Interviewer: How does an antibody grip a mostly helical surface where glutamates, which are costly to pull out of water, lie among small hydrophobic patches? That is the problem at this site on flagellar assembly protein H from Bacillota.

The target sequence, possibly one domain of the protein, is: MERIQEEMVKMSQDERDRYLYLREAMAASDRVSQLQSAENRGRREGKEEGRKEGIYQGKILTQISMIQKKVKKNKNLEQIVDELEEPMEEIKPIYDQVKQHPDKTAEEIYNLINNE

The starting antibody Fv is: VH: DVQLQESGPSLVKPSQTLSLTCSVTGDSVRLGKWSWIRKFPGNRLEYMGYVFLGRITSYNPSLKSRISITRDTSKNQYYLDLNSVTTEDTATYYCANLRYGYWGQGTLVTVSA VL: DIVLTQSPATLSVTPGNSVSLSCRASQSVSKDLHWYQQKSHESPRLLIKYASRSVSGIPSRFRGRGRGTRFRLSINSVETEDFGMYFCQQSSSSPYTFGGGTKLEIK

Computed backbone of the complex, before any changes:
Amino acid sequence: MERIQEEMVKMSQDERDRYLYLREAMAASDRVSQLQSAENRGRREGKEEGRKEGIYQGKILTQISMIQKKVKKNKNLEQIVDELEEPMEEIKPIYDQVKQHPDKTAEEIYNLINNE
Amino acid sequence: DVQLQESGPSLVKPSQTLSLTCSVTGDSVRLGKWSWIRKFPGNRLEYMGYVFLGRITSYNPSLKSRISITRDTSKNQYYLDLNSVTTEDTATYYCANLRYGYWGQGTLVTVSA
Amino acid sequence: DIVLTQSPATLSVTPGNSVSLSCRASQSVSKDLHWYQQKSHESPRLLIKYASRSVSGIPSRFRGRGRGTRFRLSINSVETEDFGMYFCQQSSSSPYTFGGGTKLEIK
């Protein structure tokens, strides 16, 4: 639960989207940890690397998906940055990829840009 | 725990390509943005660019098409290629991950005939 | 490009006194401004991120404030190890840019 914040008193649609984003990131982390609960296994370093990669992939996929939804609603970059409450430097690279690939799923976009 | 270390030539001739390697230990180059920054004589810092997820790159327009930043996840390294260098490219080059404040020690590269 | 103007260029201070360093941006960078310290022959050290957020391992005497175009780094009760160069850096717009620096030196 690194940068995830969950305190909400009243929620608009955009605040609900941010809450769901945080929950999906946490769920990805939990799933990776369960699949690789190797505290009893002899490959601690490999387990921890796989867990970190899974959490990161889940975060990026969620960001792509949320940005796709906002682009479909004709929101511009500044609106998206404001609604997601993330720094411009985090959102813009993903936004540019979403704009370049309007007919691809989030997973397809991720696989396209995350090469060897 | 995380360490970044630059390696490459300390002397490059004008018109050649400057190629540097950043070796990363304690974290994976698959994760996050990995940057190159240089410091000119006179203490001026210039952000050169980053690579993110292999195919996402961001380069300083002042470097135009001369710069390329790539990664090799099997070696856990990332690279700077700067083409057609001149003496004005003489600087100390740093690899860095700015999100966490990780910087290499820096390597001085001199461009001279 | 967003120009970051740091002032003063040099700041002389007796250890134990407090100082404030200025960084002014040519256009709004929101809160996307970061502060670094660089001592001779060392790599830059991140002190403050996003204008005012603390960084693990950095003494609490370093504090940042500001938003938009005006930012300050305060150092309460300067210690001898604090002397060196200080840079601000913005991450609001590509390309990221650095200020020209403030040299903090012993009076």
């Amino acid at each position: 639960m690194e940068r995830i914040q969950e305190e909400m008193v009243k929620m608009s649609q955009d605040e609900r989207d941010r809450y769901l984003y945080l929950r999906e990131a946490m769920a990805a982390s939990d799933r990776v940890s369960q699949l690789q609960s190797a505290e009893n296994r002899g490959r601690r370093e490999g387990k921890e690397e796989g867990r970190k990669e899974g959490i990161y992939q889940g975060k990026i996929l969620t960001q792509i998906s949320m940005i796709q939804k906002k682009v479909k609603k004709n929101k511009n970059l500044e609106q998206i940055v404001d609604e997601l409450e993330e720094p411009m430097e985090e959102i813009k690279p993903i936004y540019d990829q979403v704009k370049q690939h309007p007919d691809k799923t989030a997973e397809e976009i991720y696989n396209l840009i995350n090469n060897e | 725990d995380v360490q970044l270390q630059e390696s490459g030539p300390s002397l490059v001739k004008p018109s050649q390509t400057l190629s540097l390697t950043c070796s990363v230990t304690g974290d994976s180059v698959r994760l996050g943005k990995w940057s190159w920054i240089r410091k000119f004589p006179g203490n001026r810092l210039e952000y050169m660019g980053y690579v993110f997820l292999g195919r996402i790159t961001s380069y300083n327009p002042s470097l135009k098409s001369r710069i390329s930043i790539t990664r090799d996840t099997s070696k856990n390294q990332y690279y700077l290629d700067l083409n057609s260098v001149t003496t004005e490219d003489t600087a100390t080059y740093y690899c860095a991950n700015l999100r966490y404040g990780y910087w290499g020690q820096g390597t001085l590269v001199t461009v001279s005939a | 490009d967003i120009v970051l103007t740091q002032s003063p260029a040099t700041l002389s201070v007796t250890p134990g006194n407090s100082v404030s360093l200025s960084c002014r941006a040519s256009q709004s960078v929101s809160k996307d401004l970061h502060w670094y310290q660089q001592k001779s022959h060392e790599s830059p050290r991140l002190l403050i991120k996003y204008a005012s957020r603390s960084v693990s391992g950095i003494p609490s005497r370093f504090r940042g404030r500001g938003r938009g175009t005006r930012f300050r780094l305060s150092i309460n009760s300067v210690e001898t190890e604090d002397f060196g160069m200080y840079f601000c850096q913005q991450s609001s717009s590509s390309p990221y840019t650095f200020g020209g620096g403030t040299k903090l030196e012993i009076k």

Designer: All structures and binding changes here come from computation, with nothing measured at the bench. H: and L: mark the binder's heavy and light chains, and target residues have no prefix. Numbering runs sequentially along each chain and follows no antibody scheme.

Interviewer: The first step is L:S92->W in CDR-L3, where the serine only grazes M88. Would this variant outcompete the starting design?

Designer: Yes, plausibly, and by a wide predicted margin. The tryptophan rests against E78 and M88, so its broad ring probably covers surface that serine cannot reach. This becomes the current lead.

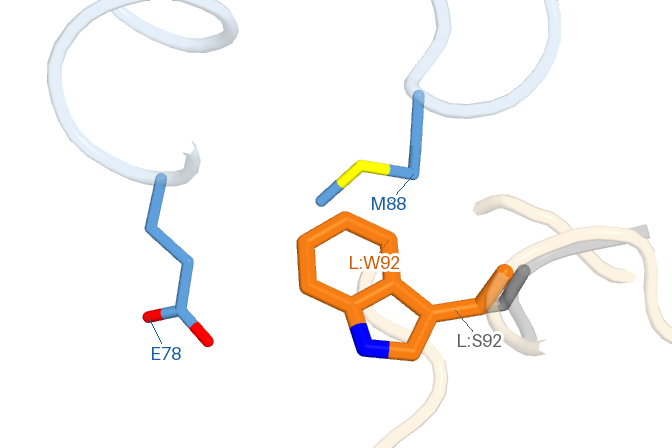
L:S92->W near E78 and M88, with the old side chain gray, the new one orange and target residues blue. The close-ups each come from a single predicted structure, whose polar contacts are dashed; the text follows the consensus of the predictions, so the two can differ.

Interviewer: In CDR-H1, H:L31 lies against K52, E53 and Y56. What does H:L31->I do to binding?

Designer: It enhances predicted binding and is carried forward. Isoleucine touches the same residues, while H:S28 gains a hydrogen bond to E53 and H:T73 loses contact with E116. Branching nearer the backbone may settle the loop differently, though the contacts give no clear explanation.

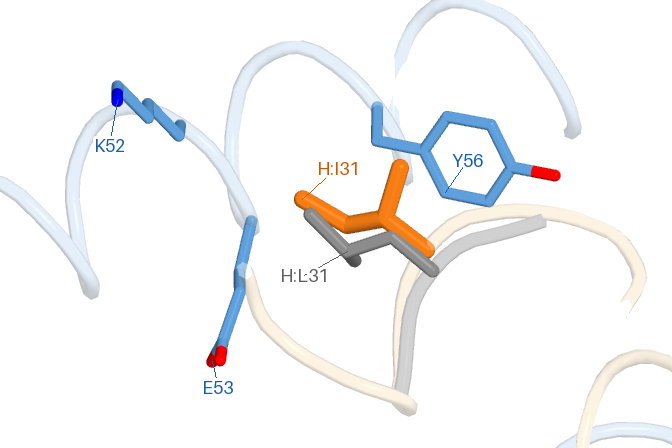
H:L31->I beside K52, E53 and Y56.

Interviewer: H:L53 in CDR-H2 sits against I113 and N114. Would H:L53->K bind better or worse than the current lead?

Designer: Far worse, by prediction, so leucine stays. The variant has no reliable modelled placement on the target. My inference is that a charged amine is poorly tolerated against the hydrophobic I113.

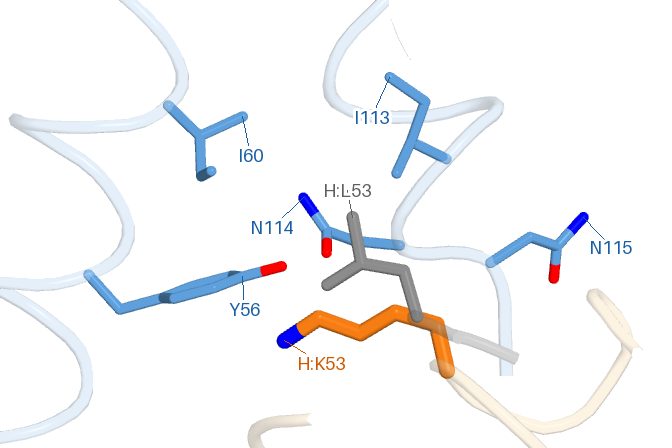
H:L53->K with Y56, I60, I113, N114 and N115.

Interviewer: L:Y50 in CDR-L2 leans on P87 and hydrogen-bonds to E89. Is L:Y50->D likely to be harmful?

Designer: Yes, it is predicted to be very harmful, and it is dropped. The binder shifts, and the aspartate meets K10 instead. L:Y96 gains packing and a hydrogen bond with E89, but H:L53 loses N114 and L:S91 loses its packing against E89. Aspartate probably cannot replace tyrosine as a hydrogen-bond donor, and its charge may repel E89.

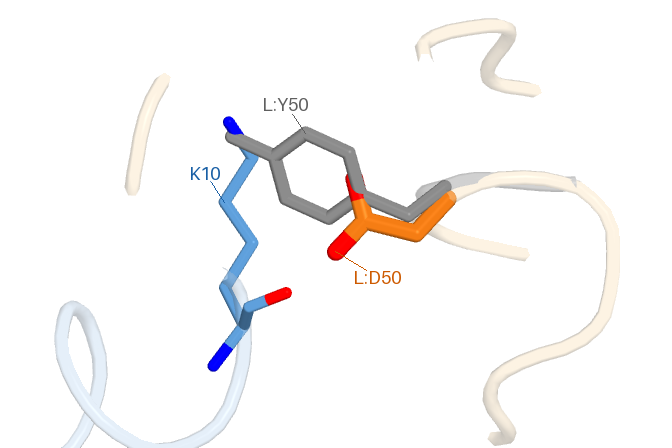
L:Y50->D with K10, the earlier binder superimposed on the variant's pose.

Interviewer: H:F52 in CDR-H2 rests on P93. Would the H:F52->Y variant outcompete the current lead?

Designer: No, it is expected to lose badly, so phenylalanine remains. Tyrosine keeps P93 and adds a hydrogen bond to Y56, but H:L53 loses contact with N114. Accommodating the hydroxyl may disturb the neighboring packing, and a new hydrogen bond need not repay the cost of burying a polar group.

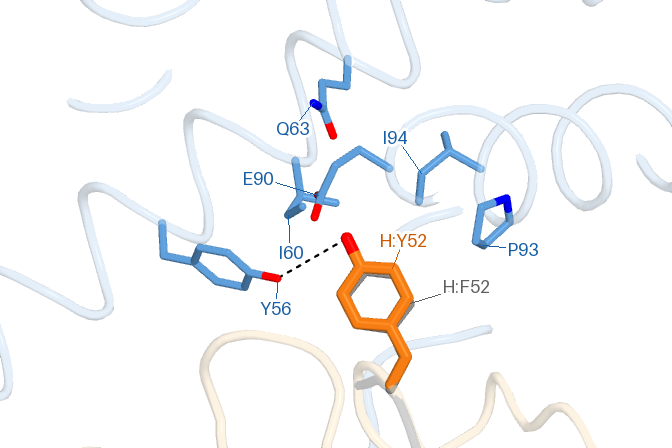
H:F52->Y among Y56, I60, E90, P93 and I94.

Interviewer: H:R99 in CDR-H3 forms a salt bridge with E90, although it is close to the similarly charged K59. Explain what H:R99->P does.

Designer: It impairs modelled binding and is not kept. The binder changes position, and proline only brushes E89. The salt bridge seems to be worth more than any relief from K59, although proline could also distort the loop.

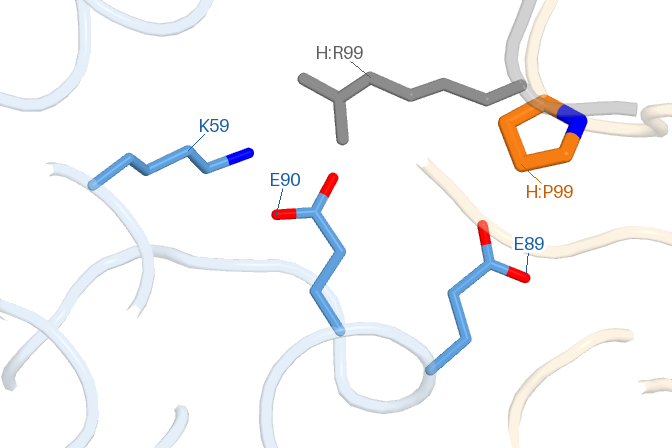
H:R99->P near K59, E89 and E90.

Interviewer: The next step pairs H:R30->Y in CDR-H1 with H:I56->P in CDR-H2. The arginine lies against E53 in a salt bridge, and the isoleucine touches P93, Q97 and I113. Better or worse?

Designer: Much worse in the prediction, and neither is retained. No dependable bound arrangement emerges. Losing the charge pair could matter, as could replacing a packing side chain with backbone-constraining proline, but the two effects cannot be separated.

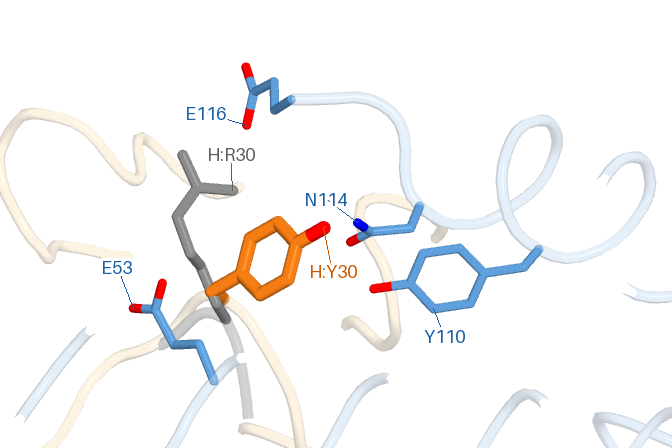
H:R30->Y with E53, Y110, N114 and E116, the variant superimposed on the earlier pose.

Interviewer: Back at L:Y50, with its P87 contact and hydrogen bond to E89, is L:Y50->I likely to hurt?

Designer: Yes, the computed loss is large, so tyrosine stays. Isoleucine still touches P87, L:D32 now does too, and H:T73 regains E116. Both replacements at this position lose the hydrogen bond to E89, suggesting that hydrophobic contact alone cannot stand in for tyrosine's ring and hydroxyl.

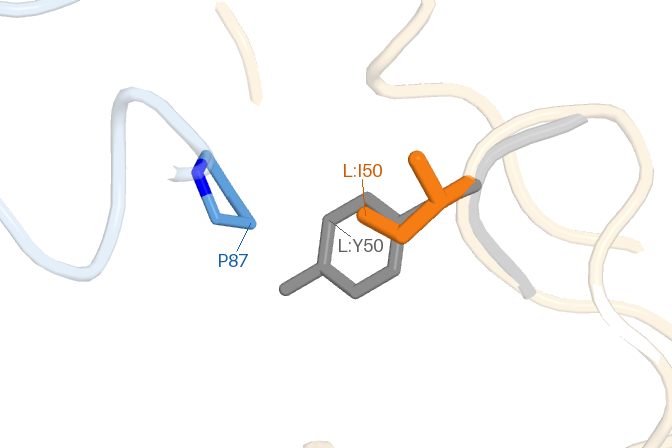
L:Y50->I beside P87, the earlier binder superimposed on the variant's pose.

Interviewer: Now H:I31->R comes with L:D32->E in CDR-L1. The isoleucine contacts K52, E53 and Y56, and the aspartate hydrogen-bonds to the M88 backbone. Would this variant outcompete the current lead?

Designer: Yes, the prediction is that it would, and both mutations join the current lead. Arginine keeps K52 and Y56 while forming salt bridges with E49 and E53, though H:S28 loses its hydrogen bond to E53. The longer L:E32 lies against P87 and M88 and hydrogen-bonds to the backbones of M88 and E89, despite the nearby negative charge of E89. Charge pairing and extra reach could each help, so neither mutation gets sole credit.

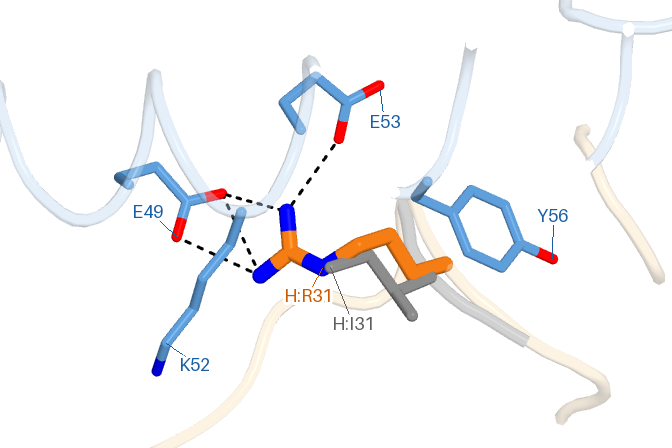
H:I31->R with E49, K52, E53 and Y56.

Interviewer: H:L53 touches I113 and N114, while L:Y96 in CDR-L3 now scarcely meets E89. What do H:L53->A and L:Y96->F do together?

Designer: They sharply impair predicted binding, and the pair is discarded. Alanine still reaches I113 and N114, and phenylalanine skims E89. However, the backbone hydrogen bond between H:R55 and I113 disappears, as does the bond from framework residue H:R71 to N114. Leucine's bulk may support that network, but this step alone cannot assign the blame.

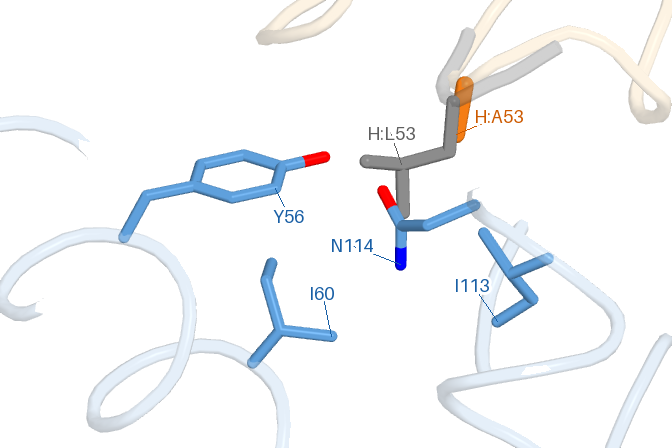
H:L53->A among Y56, I60, I113 and N114.

Interviewer: Given that faint contact between L:Y96 and E89, would L:Y96->N bind better or worse?

Designer: Neither; modelled binding is about the same, and the current lead stands. Asparagine makes no persistent target contact, which suggests that the tyrosine contributes little in this design.

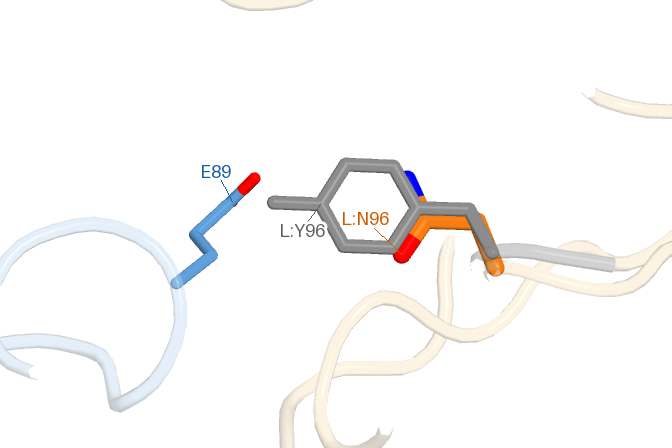
L:Y96->N near E89.

Interviewer: H:R31 pairs with E49 and E53 and touches K52 and Y56, while the H:G32 backbone hydrogen-bonds to Y56. Is H:R31->K with H:G32->S likely to be harmful?

Designer: Yes, binding is expected to weaken, so neither is kept. Serine preserves the backbone bond and H:I56 gains contact with P93, but lysine retains only Y56 and forms neither salt bridge. Arginine's broad charged group may span two glutamates better than a single amine, although the serine could carry its own cost.

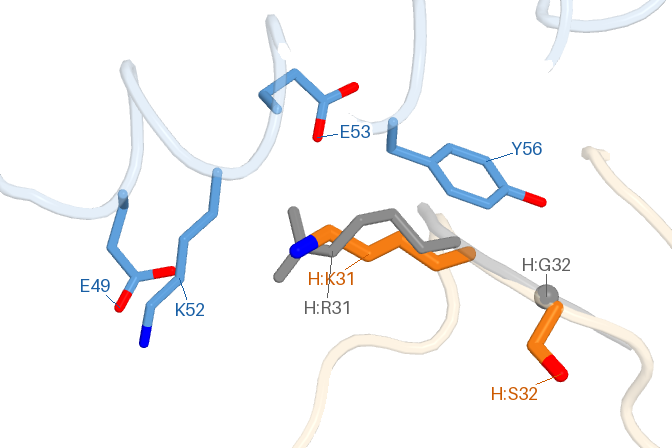
H:R31->K and H:G32->S with E49, K52, E53 and Y56.

Interviewer: H:L53->M replaces the leucine against I113 and N114. Would that outcompete the current lead?

Designer: Plausibly not; they look evenly matched in the prediction, and leucine stays. Methionine keeps both contacts, extends to Y56, I60 and Y110, and makes a backbone-to-backbone hydrogen bond with N115. Meanwhile H:R71 loses its bond to N114. That loss, or the cost of ordering a flexible side chain, may offset the extra packing.

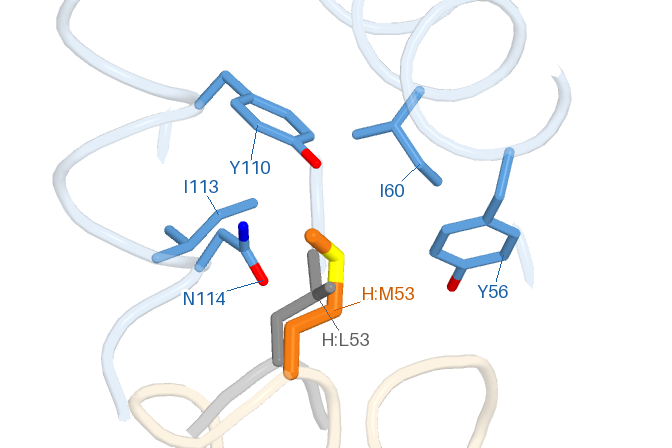
H:L53->M among Y56, I60, Y110, I113 and N114.

Interviewer: Explain the effect of H:R31->D, replacing the arginine that bridges E49 and E53 and rests on K52 and Y56.

Designer: It severely impairs computed binding and is dropped. The binder can no longer be placed with confidence. A short acidic side chain facing two glutamates probably turns attraction into repulsion, while offering less packing than leucine, isoleucine or arginine.

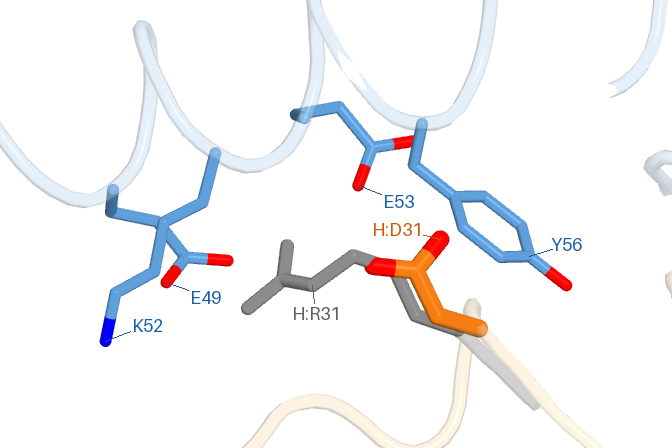
H:R31->D with E49, K52, E53 and Y56, the variant superimposed on the earlier pose.

Interviewer: Take H:S28->T in CDR-H1 with H:R55->F in CDR-H2. The serine hardly reaches E49, while the arginine lies against I113 and N115 and shares a backbone hydrogen bond with I113. Better or worse?

Designer: Far worse, as predicted, so the current lead holds. There is no trustworthy pose to inspect. H:R55 has more contact to lose, and a rigid ring might fit poorly there, but the threonine cannot be cleared.

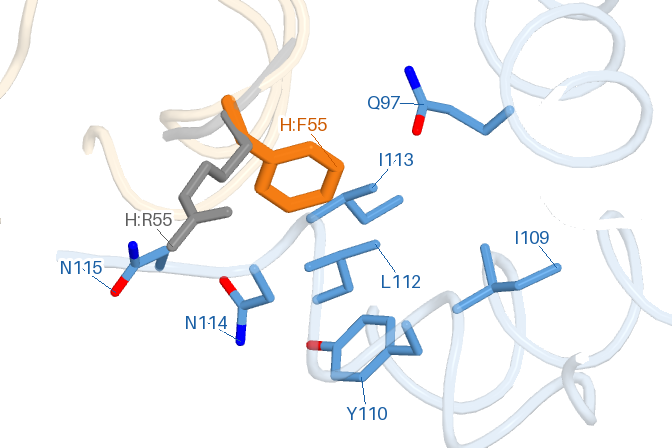
H:R55->F near Q97, L112, I113, N114 and N115, the variant superimposed on the earlier pose.

Interviewer: Is L:Y96->F alone likely to be harmful, where the tyrosine just skims E89?

Designer: No, it is predicted to be about neutral, and tyrosine is kept. Phenylanine's contact with E89 is just as faint. This points to H:L53->A as the likely main cause of the loss when the two are combined.

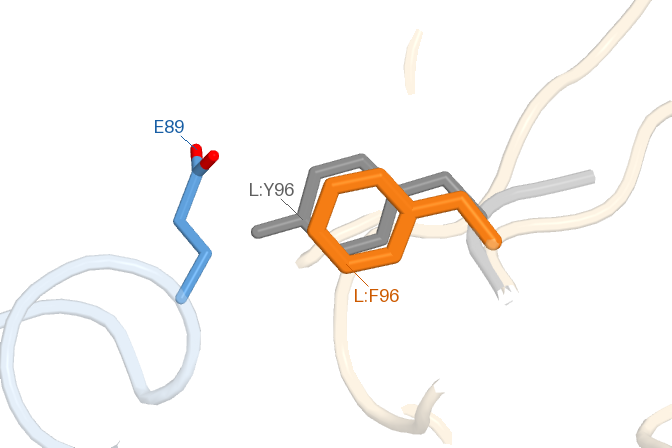
L:Y96->F beside E89.

Interviewer: Which design comes out best overall?

Designer: The one carrying L:S92->W, L:D32->E and H:L31->R, reached by way of isoleucine. It is predicted to bind far better than the start, and its interface is modelled with confidence.

Its sequence is: VH: DVQLQESGPSLVKPSQTLSLTCSVTGDSVRRGKWSWIRKFPGNRLEYMGYVFLGRITSYNPSLKSRISITRDTSKNQYYLDLNSVTTEDTATYYCANLRYGYWGQGTLVTVSA VL: DIVLTQSPATLSVTPGNSVSLSCRASQSVSKELHWYQQKSHESPRLLIKYASRSVSGIPSRFRGRGRGTRFRLSINSVETEDFGMYFCQQSWSSPYTFGGGTKLEIK

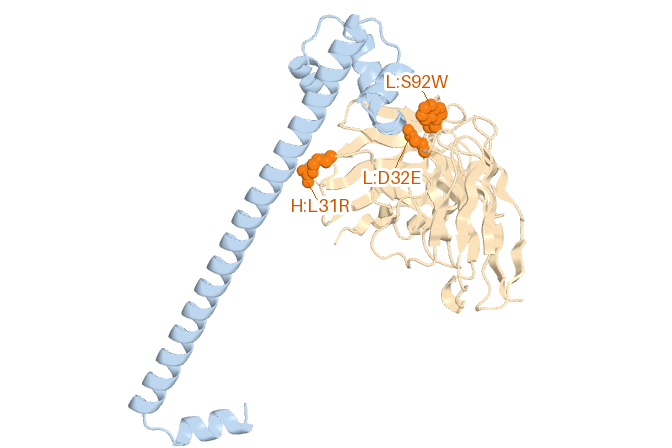
The whole final complex, with the target pale blue, the binder pale orange and side chains that differ from the start as orange spheres.

Interviewer: So what does this target want from a binder?

Designer: The predictions favor positive charges that reach its glutamates, with close-fitting hydrophobic groups between them. H:R31 pairs with E49 and E53, and H:R99 with E90. The gain from H:R31 comes together with L:E32, which shows that an acid can be accommodated where it bonds to target backbone.

Around P87, M88 and E89, they favor a large ring at L:W92 and a hydrogen-bonding ring at L:Y50. Against P93 they prefer the plain ring of H:F52, and against I113 and N114 a sizable nonpolar residue, either H:L53 or methionine. L:Y96 tolerates both replacements tried.

They argue against an acid in place of H:R31, an acid or aliphatic residue for L:Y50, a hydroxyl on H:F52, lysine or probably alanine for H:L53, and proline for H:R99. More tentatively, because the evidence comes from paired mutations, they favor arginine over lysine at H:R31 and keeping H:R30, H:G32, H:R55 and H:I56.